Designing a minibinder against protein-L-isoaspartate O-methyltransferase

Target, protein-L-isoaspartate O-methyltransferase from Pseudomonadota (possibly one domain of it): MQTDTEIAKSNMREQARFNMIEQQIRTWEVLDGAVLDLLKHVPREAFVPAQYAGLAFADIEIPIGEGQTMLSPKLEGRILQALEVRKTDKVLEIGTGSGYLTALLAKSAGEVISVELHASLSAAAKERLDRQNIGNVTLEVGNAADGWPAQAPYDVIVFTGSLPVSPEKVKQSLAIGGRMFVVIGDAPVMEATMIRRISADSFKHDVLFETCLPPLSNAPQPDRFQF
Starting binder, an 82-residue minibinder: GVERLIELLERLGFRVNPYRYEDDDVEYTLIYAVLLDDDDEDEAPRTRDWITIFSLKDEGVIHIDVEIRRGNRLLGKYKIEL

Modelled complex:
Amino acid sequence: MQTDTEIAKSNMREQARFNMIEQQIRTWEVLDGAVLDLLKHVPREAFVPAQYAGLAFADIEIPIGEGQTMLSPKLEGRILQALEVRKTDKVLEIGTGSGYLTALLAKSAGEVISVELHASLSAAAKERLDRQNIGNVTLEVGNAADGWPAQAPYDVIVFTGSLPVSPEKVKQSLAIGGRMFVVIGDAPVMEATMIRRISADSFKHDVLFETCLPPLSNAPQPDRFQF
Amino acid sequence: GVERLIELLERLGFRVNPYRYEDDDVEYTLIYAVLLDDDDEDEAPRTRDWITIFSLKDEGVIHIDVEIRRGNRLLGKYKIEL
């Protein structure tokens, strides 16, 4: 009886994972087979706080503490597909959060530097990454809203929270040929934007899709009284 | 509740894919509804209207997230508590 119940719970979890892939991620035009394989095989439930374990595959931004949330599964898929991370890439992630996107990036890249404002979130992410045997990650605690220049240049930069304006200082940390994913604007409609560094002085900006993402901790916010 | 919403969406022309998850601690329902254009019914949904609904019952409160999209455009996103 208990064994049958445990099998039923495991089957429901795997069905929920399947639903996440088929109904949340693929329907958001995530079609890259390598990205889909990452999302299938890197266990999202291992990066969710225990009190929210039942929500691991839900189409929401799961709370992770410190007033922060995980990215939705569909946004994680779109980010990975847009960035086209390669095994030779050096990646900067701004906002480690739960560590789940960090794990996905690390499986694709040569190395990942991930910066988290909150020491408690960084410590939890380290523990989860260690349990997954992911070792090509350097976790830093600090404020990277204006970048992390000490280890620049980066082939890939990703923000896991929105910014009110384009991150002009941070894009200077891209290697030539590098690219950045960032959600720019104010609620309720923001622009998921790819920024590519073409040369020392030249960048290309492409809006990929519209979304709404919570702002990065300590990102400059428009003053509501300035209009 | 959920069954009536699905019937309403289907009457409005949506193809509806509901999913319900339940364990000892949590119960949620995901509803993905796409409005099919007769010319586009078998292609990628990026140019179609989508309504996605997440419904979670937690400690007597029903949390509902609704997202409405047309392809890559976000037409609306709403959070409701009942």
């Amino acid at each position: 009886m208990q064994t049958d119940t445990e099998i039923a719970k495991s089957n429901m979890r795997e069905q929920a994972r399947f639903n996440m892939i088929e109904q949340q991620i693929r329907t958001w035009e995530v079609l890259d087979g390598a990205v889909l394989d990452l999302l299938k095989h890197v266990p999202r439930e291992a990066f969710v706080p225990a009190q929210y374990a039942g929500l691991a595959f839900a189409d929401i931004e799961i709370p992770i503490g410190e007033g922060q949330t995980m990215l939705s599964p569909k946004l994680e898929g779109r980010i990975l597909q847009a960035l086209e991370v390669r095994k030779t890439d050096k990646v900067l992630e701004i906002g480690t959060g739960s560590g789940y996107l960090t794990a996905l990036l690390a499986k694709s890249a040569g190395e990942v530097i991930s910066v988290e404002l909150h020491a408690s979130l960084s410590a939890a992410a380290k523990e989860r990454l260690d349990r997954q045997n992911i070792g090509n990650v350097t976790l830093e605690v600090g404020n990277a809203a204006d970048g992390w220049p000490a280890q620049a240049p980066y082939d890939v930069i990703v923000f896991t929270g929105s910014l009110p304006v384009s991150p002009e200082k941070v894009k200077q940390s891209l290697a030539i040929g590098g690219r950045m994913f960032v959600v720019i604007g104010d609620a309720p409609v923001m622009e998921a934007t790819m920024i590519r560094r073409i040369s020392a002085d030249s960048f290309k900006h492409d809006v990929l899709f519209e979304t709404c993402l919570p702002p990065l901790s300590n990102a400059p916010q428009p003053d509501r009284f300035q209009f | 509740g959920v069954e009536r919403l699905i019937e309403l969406l289907e009457r409005l022309g949506f193809r509806v894919n509901p999913y319900r998850y339940e364990d000892d601690d949590v119960e949620y329902t995901l509803i993905y509804a796409v409005l099919l254009d007769d010319d586009d019914e078998d292609e990628a949904p990026r140019t179609r209207d989508w309504i996605t609904i997440f419904s979670l019952k937690d400690e007597g409160v029903i949390h509902i997230d609704v997202e409405i999209r047309r392809g890559n455009r976000l037409l609306g996103k709403y959070k409701i508590e009942l």

The target is an enzyme that helps repair proteins damaged at aspartate and asparagine residues. The structures and binding effects described here are all computed predictions; nothing has been measured.

The binder sits on a mixed surface of the target. One part is helical, with K9, M12, R13, Q15, A16, N19, Q23 and Q24, and next to it lie G54 and L55. A loop supplies T27, W28 and E29, another supplies A58, D59 and I60, and a strand edge runs through L208, F209, E210 and T211. K74 adds a positive charge. In the starting binder, Y19, Y21 and Y32 lie against the helical part, Y28, F54 and L56 cover L55, A58 and I60, and W50 rests on T27. Binder D24 pairs with target K9 and binder E67 with target K74, while N72 and L74 bond to the strand edge. Each trial below is compared with the parent sequence, meaning the best design so far.

Trial 1 makes one change, D65→H, on the binder's fourth strand. It is predicted to be beneficial, and H65 is carried forward. Both the old aspartate and the new histidine only graze target I60, so the contacts say little about the gain. One plausible reading is that a negative charge is poorly placed beside a nonpolar isoleucine. Binder F54 also picks up contact with L55.

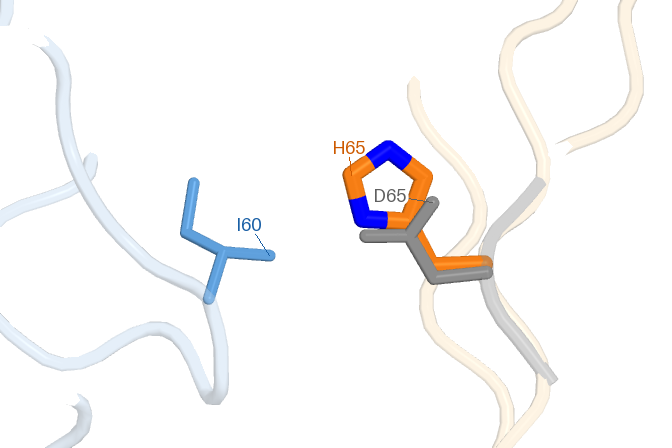
Close-up of D65→H beside target I60, with the old side chain in gray, the new one in orange and the target's residues in blue. Dashes in these pictures mark polar contacts in a single prediction; the text follows the consensus of the predictions, so the two can differ.

Trial 2 combines Y32→R + W50→H. The pair is expected to be a weaker binder, so the parent sequence stays as it was. Y32 had packed on Q23 and Q24, and W50 on W28. R32 forms a salt bridge with D59 and bonds to the backbone of Q23, and H50 also bonds to D59. The whole binder shifts, however, and Y19 loses its contact with N19. The new polar contacts probably don't repay the lost aromatic packing, though the two changes can't be told apart.

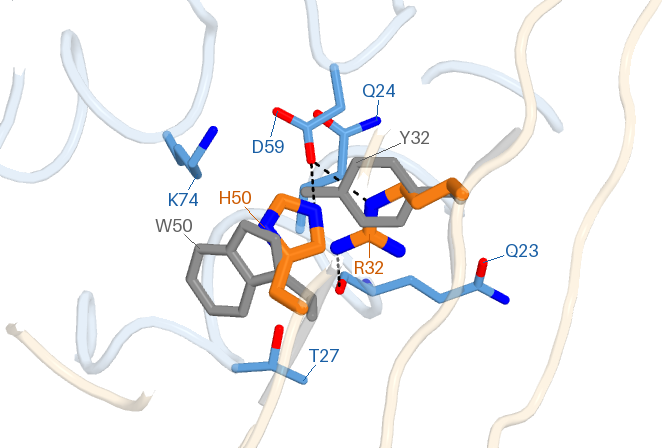
Close-up of Y32→R + W50→H near target Q23, Q24, T27, D59 and K74, with the old binder laid onto the new pose.

Trial 3 tests Y21→F + L56→I, and is predicted to be strongly deleterious. The parent sequence is kept. Y21 had packed on A16 and G54 of the target; F21 keeps only G54. L56 had touched L55 lightly, and I56 has no lasting contact. Nearby, V26 comes away from G54 and L55, and Y19 loses its hydrogen bond to the backbone of A16. Both changes are small, so the drop looks like a loosening of this whole patch, and neither change can be singled out.

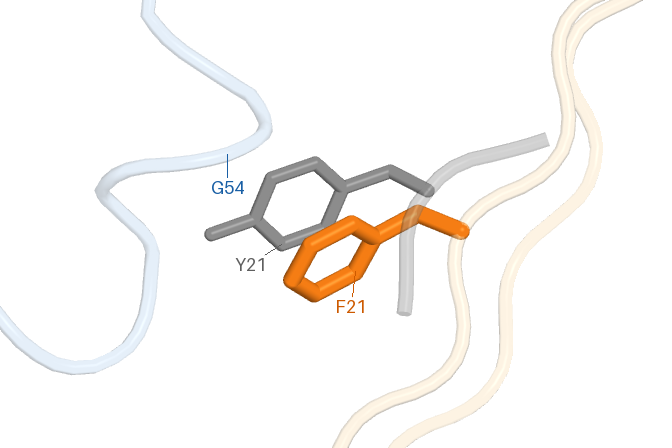
Close-up of Y21→F beside target G54, with the old binder laid onto the new pose.

Trial 4 brings Y19→F + W50→L. Together they are expected to make a stronger binder, and both enter the parent sequence. Y19 had bonded to the backbone of A16 while packing on A16 and N19. F19 gives up that bond but packs on Q15, A16 and N19. L50 only brushes T27 and W28, where W50 had packed on W28. The broader contact of the phenylalanine ring may outweigh the lost bond; the contacts at 50 offer no clear reason for a gain.

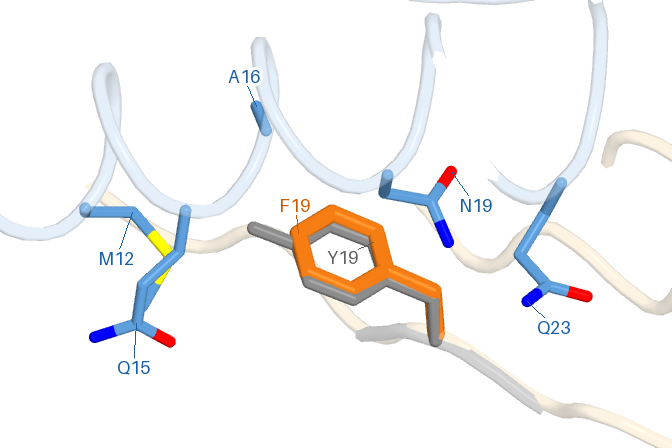
Close-up of Y19→F with target M12, Q15, A16, N19 and Q23.

In trial 5 the changes are Y32→M + E67→K. The prediction is strongly deleterious, and neither change is kept. Y32 had packed on Q23, Q24 and D59 and bonded to D59, while E67 had held a salt bridge with K74. With both replaced, the model finds no dependable placement for the binder, so there are no new contacts to read. A lysine at 67 would put a positive charge where the partner is also positive, which is a likely part of the problem.

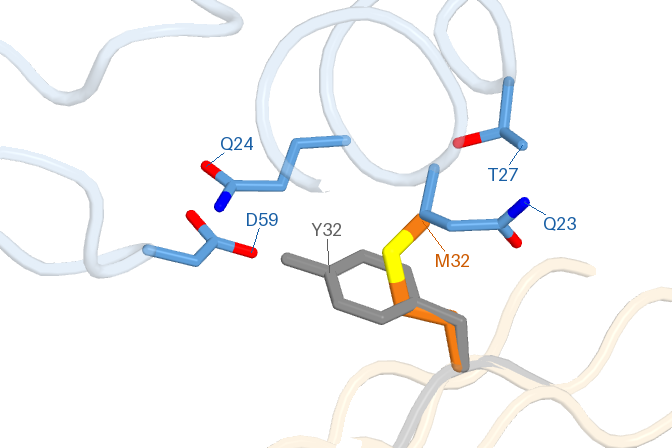
Close-up of Y32→M near target Q23, Q24, T27 and D59, with the variant laid onto the earlier design's pose.

Trial 6 is F54→V alone. It is predicted to be neutral, and F54 remains in the parent sequence. The phenylalanine packs on L55, A58 and I60; the smaller valine reaches D59 and I60 instead. Elsewhere, V34 and T47 gain contacts with T27, and L30 loses its contact with D59. The gains and losses may roughly cancel, which suggests that this spot doesn't depend on an aromatic ring.

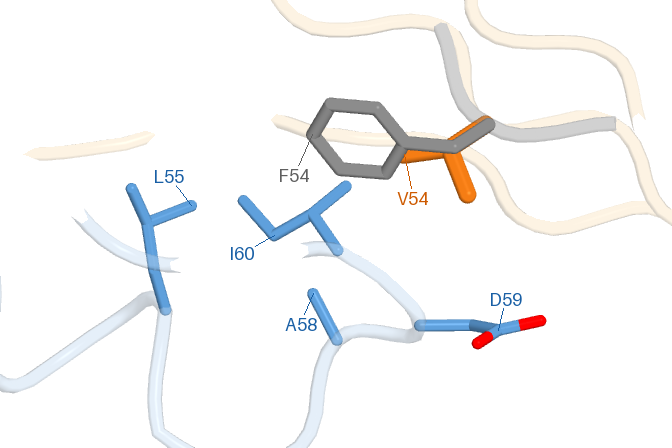
Close-up of F54→V among target L55, A58, D59 and I60.

Trial 7 pairs F19→L + L50→M. It is expected to be a weaker binder, and the parent sequence is unchanged. F19 packs on Q15, A16 and N19, whereas L19 holds only N19. M50, by contrast, packs more firmly on T27 and W28 than L50 did. The likelier cause is the contact lost at 19, where leucine is nonpolar but lacks the flat ring.

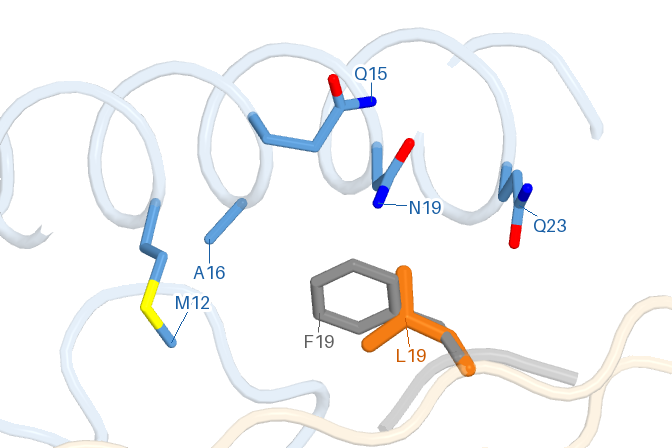
Close-up of F19→L with target M12, Q15, A16, N19 and Q23.

Trial 8 introduces F19→R + F54→L, a strongly deleterious pair by prediction. Neither is carried forward. R19 leaves Q15, A16 and N19 and packs on Q23 instead, while L54 still packs on A58 and I60. Y21 also gives up M12 and G54, gaining a hydrogen bond to N19. The arginine is the more probable culprit, since a charged chain replaces a nonpolar ring and its old contacts vanish, but this trial alone doesn't prove it.

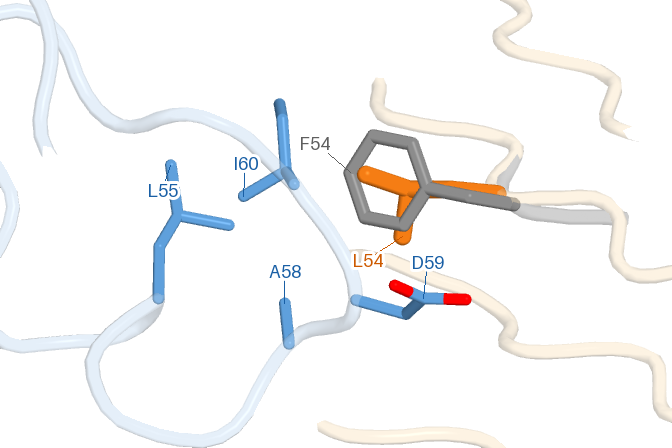
Close-up of F54→L among target L55, A58, D59 and I60.

Trial 9 changes Y21→V + L50→F. This is expected to be a much weaker binder, and the parent sequence stands. Y21 packs on M12, R13, A16 and G54 and bonds to R13; V21 merely brushes M12 and A16. F50 packs on W28, a firmer contact than L50 had. Valine is too small to cover what tyrosine covers, which probably accounts for much of the loss.

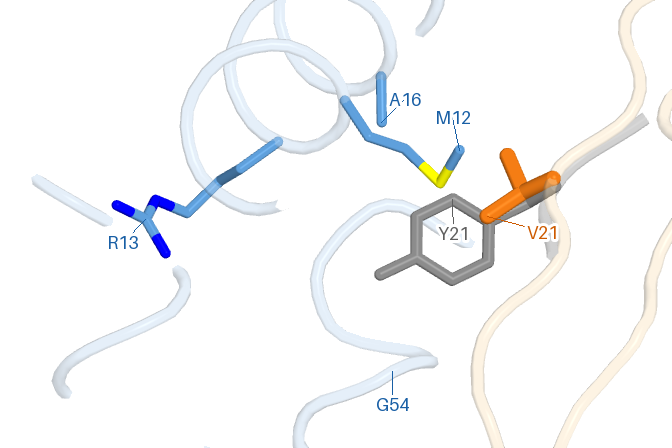
Close-up of Y21→V with target M12, R13, A16 and G54.

Trial 10 is N17→V, at the start of the first strand. It is predicted to be neutral and isn't adopted. Asparagine and valine both pack on Q23, so the contact there survives the change in polarity. Binder R69 gains a hydrogen bond to T211 but lies close to K74, which carries the same charge, and H65 and L30 lose their contacts with I60 and D59.

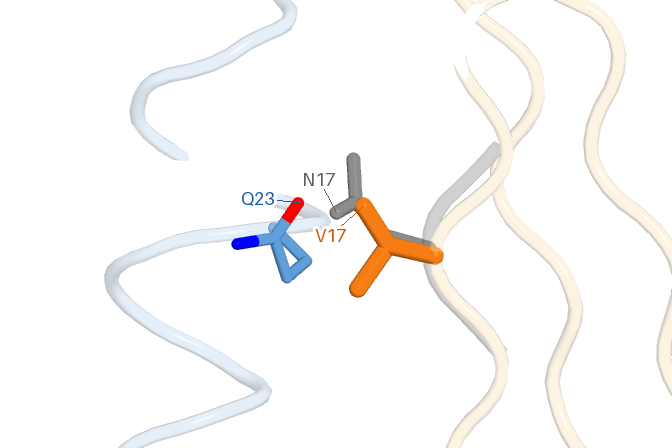
Close-up of N17→V beside target Q23.

Trial 11 joins F19→W + E67→R. The result is predicted to be strongly deleterious, leaving the parent sequence in place. F19 had packed on Q15, A16 and N19, and E67 had paired with K74. Again the model can't place the binder reliably. Arginine at 67 would face K74 with a like charge, and tryptophan is bulkier than phenylalanine at 19; either could contribute.

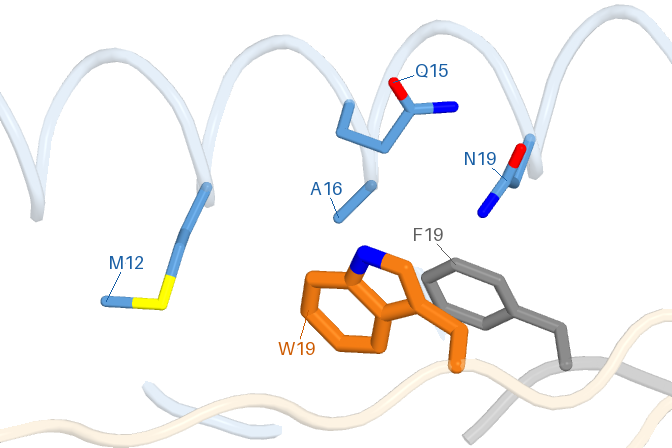
Close-up of F19→W with target M12, Q15, A16 and N19.

Trial 12 lengthens an acid with D24→E. The change is predicted to be neutral and isn't carried forward. D24 touches T5 and K9 only lightly here, while E24 packs on K9 and forms a salt bridge with it. The extra contact brings no predicted gain, perhaps because a charge pair in a loop adds little when water can also satisfy both charges.

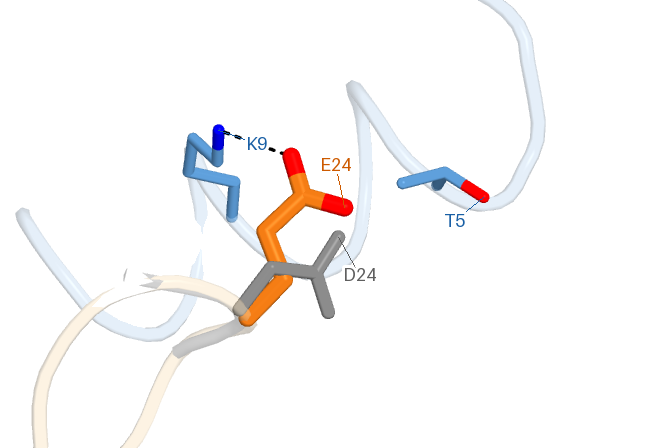
Close-up of D24→E near target T5 and K9.

Trial 13 replaces a polar loop residue, N72→V. Its predicted effect is neutral, and N72 stays. The asparagine side chain bonds to the backbone of L208, and valine can't. Both residues pack on F209 and keep the backbone-to-backbone hydrogen bond with E210. Those shared contacts may be what matters most here.

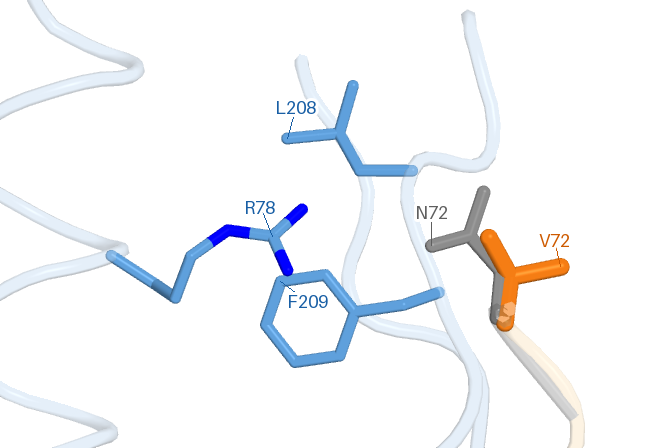
Close-up of N72→V near target R78, L208 and F209.

Trial 14 sets F54→Y + E67→R. It is expected to be a much weaker binder, so the parent sequence is kept. F54 had packed on L55, A58 and I60, and E67 had its salt bridge with K74. The variant has no reliable placement, so its own contacts can't be judged. The reversed charge at 67, facing K74, is a reasonable suspect; the effect of the added hydroxyl at 54 remains unknown.

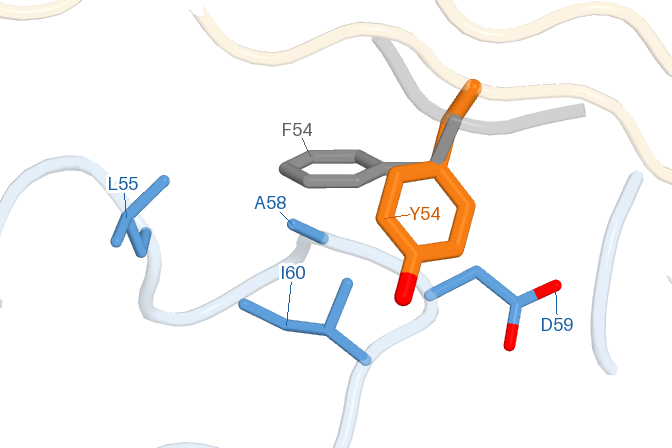
Close-up of F54→Y near target L55, A58, D59 and I60, with the variant laid onto the earlier design's pose.

Trial 15 makes two nonpolar swaps, L30→M + F54→L. They are predicted to be beneficial, and both join the parent sequence. L30 had packed on D59; M30 packs on A58 as well. L54 keeps I60 but lets go of L55 and A58. Y28 now bonds to the backbone of G54, and V34 and T47 gain contacts with T27. Methionine's long, flexible chain may fill space that the smaller leucine at 54 leaves, but the credit belongs to the pair.

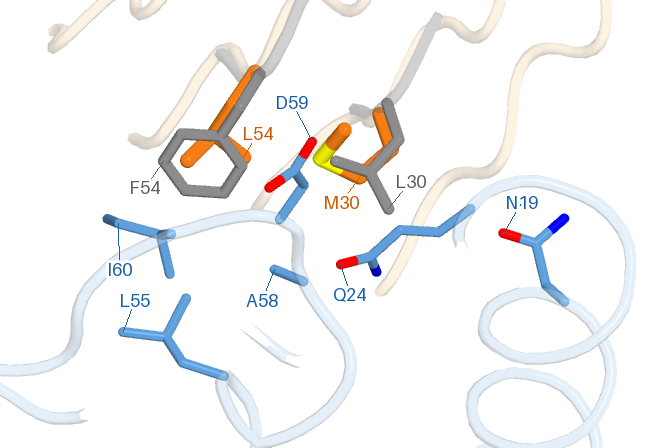
Close-up of L30→M + F54→L with target N19, Q24, L55, A58, D59 and I60.

Trial 16 tries D24→R + R73→K. The pair is predicted to be neutral and isn't adopted. D24 loses its salt bridge with K9, and R24 settles on nothing. K73 packs on E210 just as R73 did, keeping the positive charge beside an acid. T47 gains a hydrogen bond to E29, which may help offset the loss at 24.

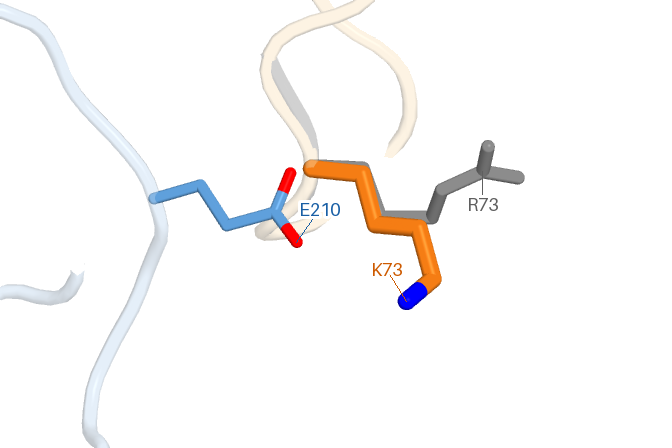
Close-up of R73→K beside target E210.

The best design is therefore the parent sequence from trial 15, with D65→H, Y19→F, W50→L, L30→M and F54→L. It is expected to be a much stronger binder than the starting one.

Best design: GVERLIELLERLGFRVNPFRYEDDDVEYTMIYAVLLDDDDEDEAPRTRDLITILSLKDEGVIHIHVEIRRGNRLLGKYKIEL

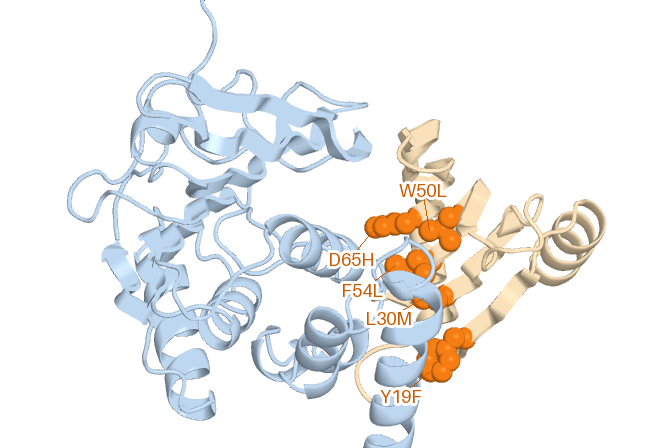
The whole complex of the best design, with the target in pale blue, the binder in pale orange and the side chains that differ from the start as orange spheres.

For this target, the predictions favor a binder that covers the helical patch with aromatic rings. Position 19 does best with phenylalanine, packed on Q15, A16 and N19; leucine, arginine and tryptophan all fared worse there, though always alongside another change. Position 21 should stay tyrosine, which reaches M12, R13, A16 and G54, and tyrosine at 32 also looks worth keeping against Q23 and Q24. Around A58, D59 and I60, medium-sized nonpolar side chains serve well: methionine at 30 and leucine at 54, adopted together. Position 50 is harder to read, since leucine came in with a gain despite its light contact. Position 67 should stay acidic to pair with K74; all three variants with lysine or arginine there were predicted to be far weaker, each with a second change. Histidine is favored over aspartate at 65. Positions 17, 24, 72 and 73 tolerate the swaps tried, so they matter less or leave room for other aims. Above all, avoid positive charge facing K74, and avoid trading broad packing on the helical patch for a few new polar contacts.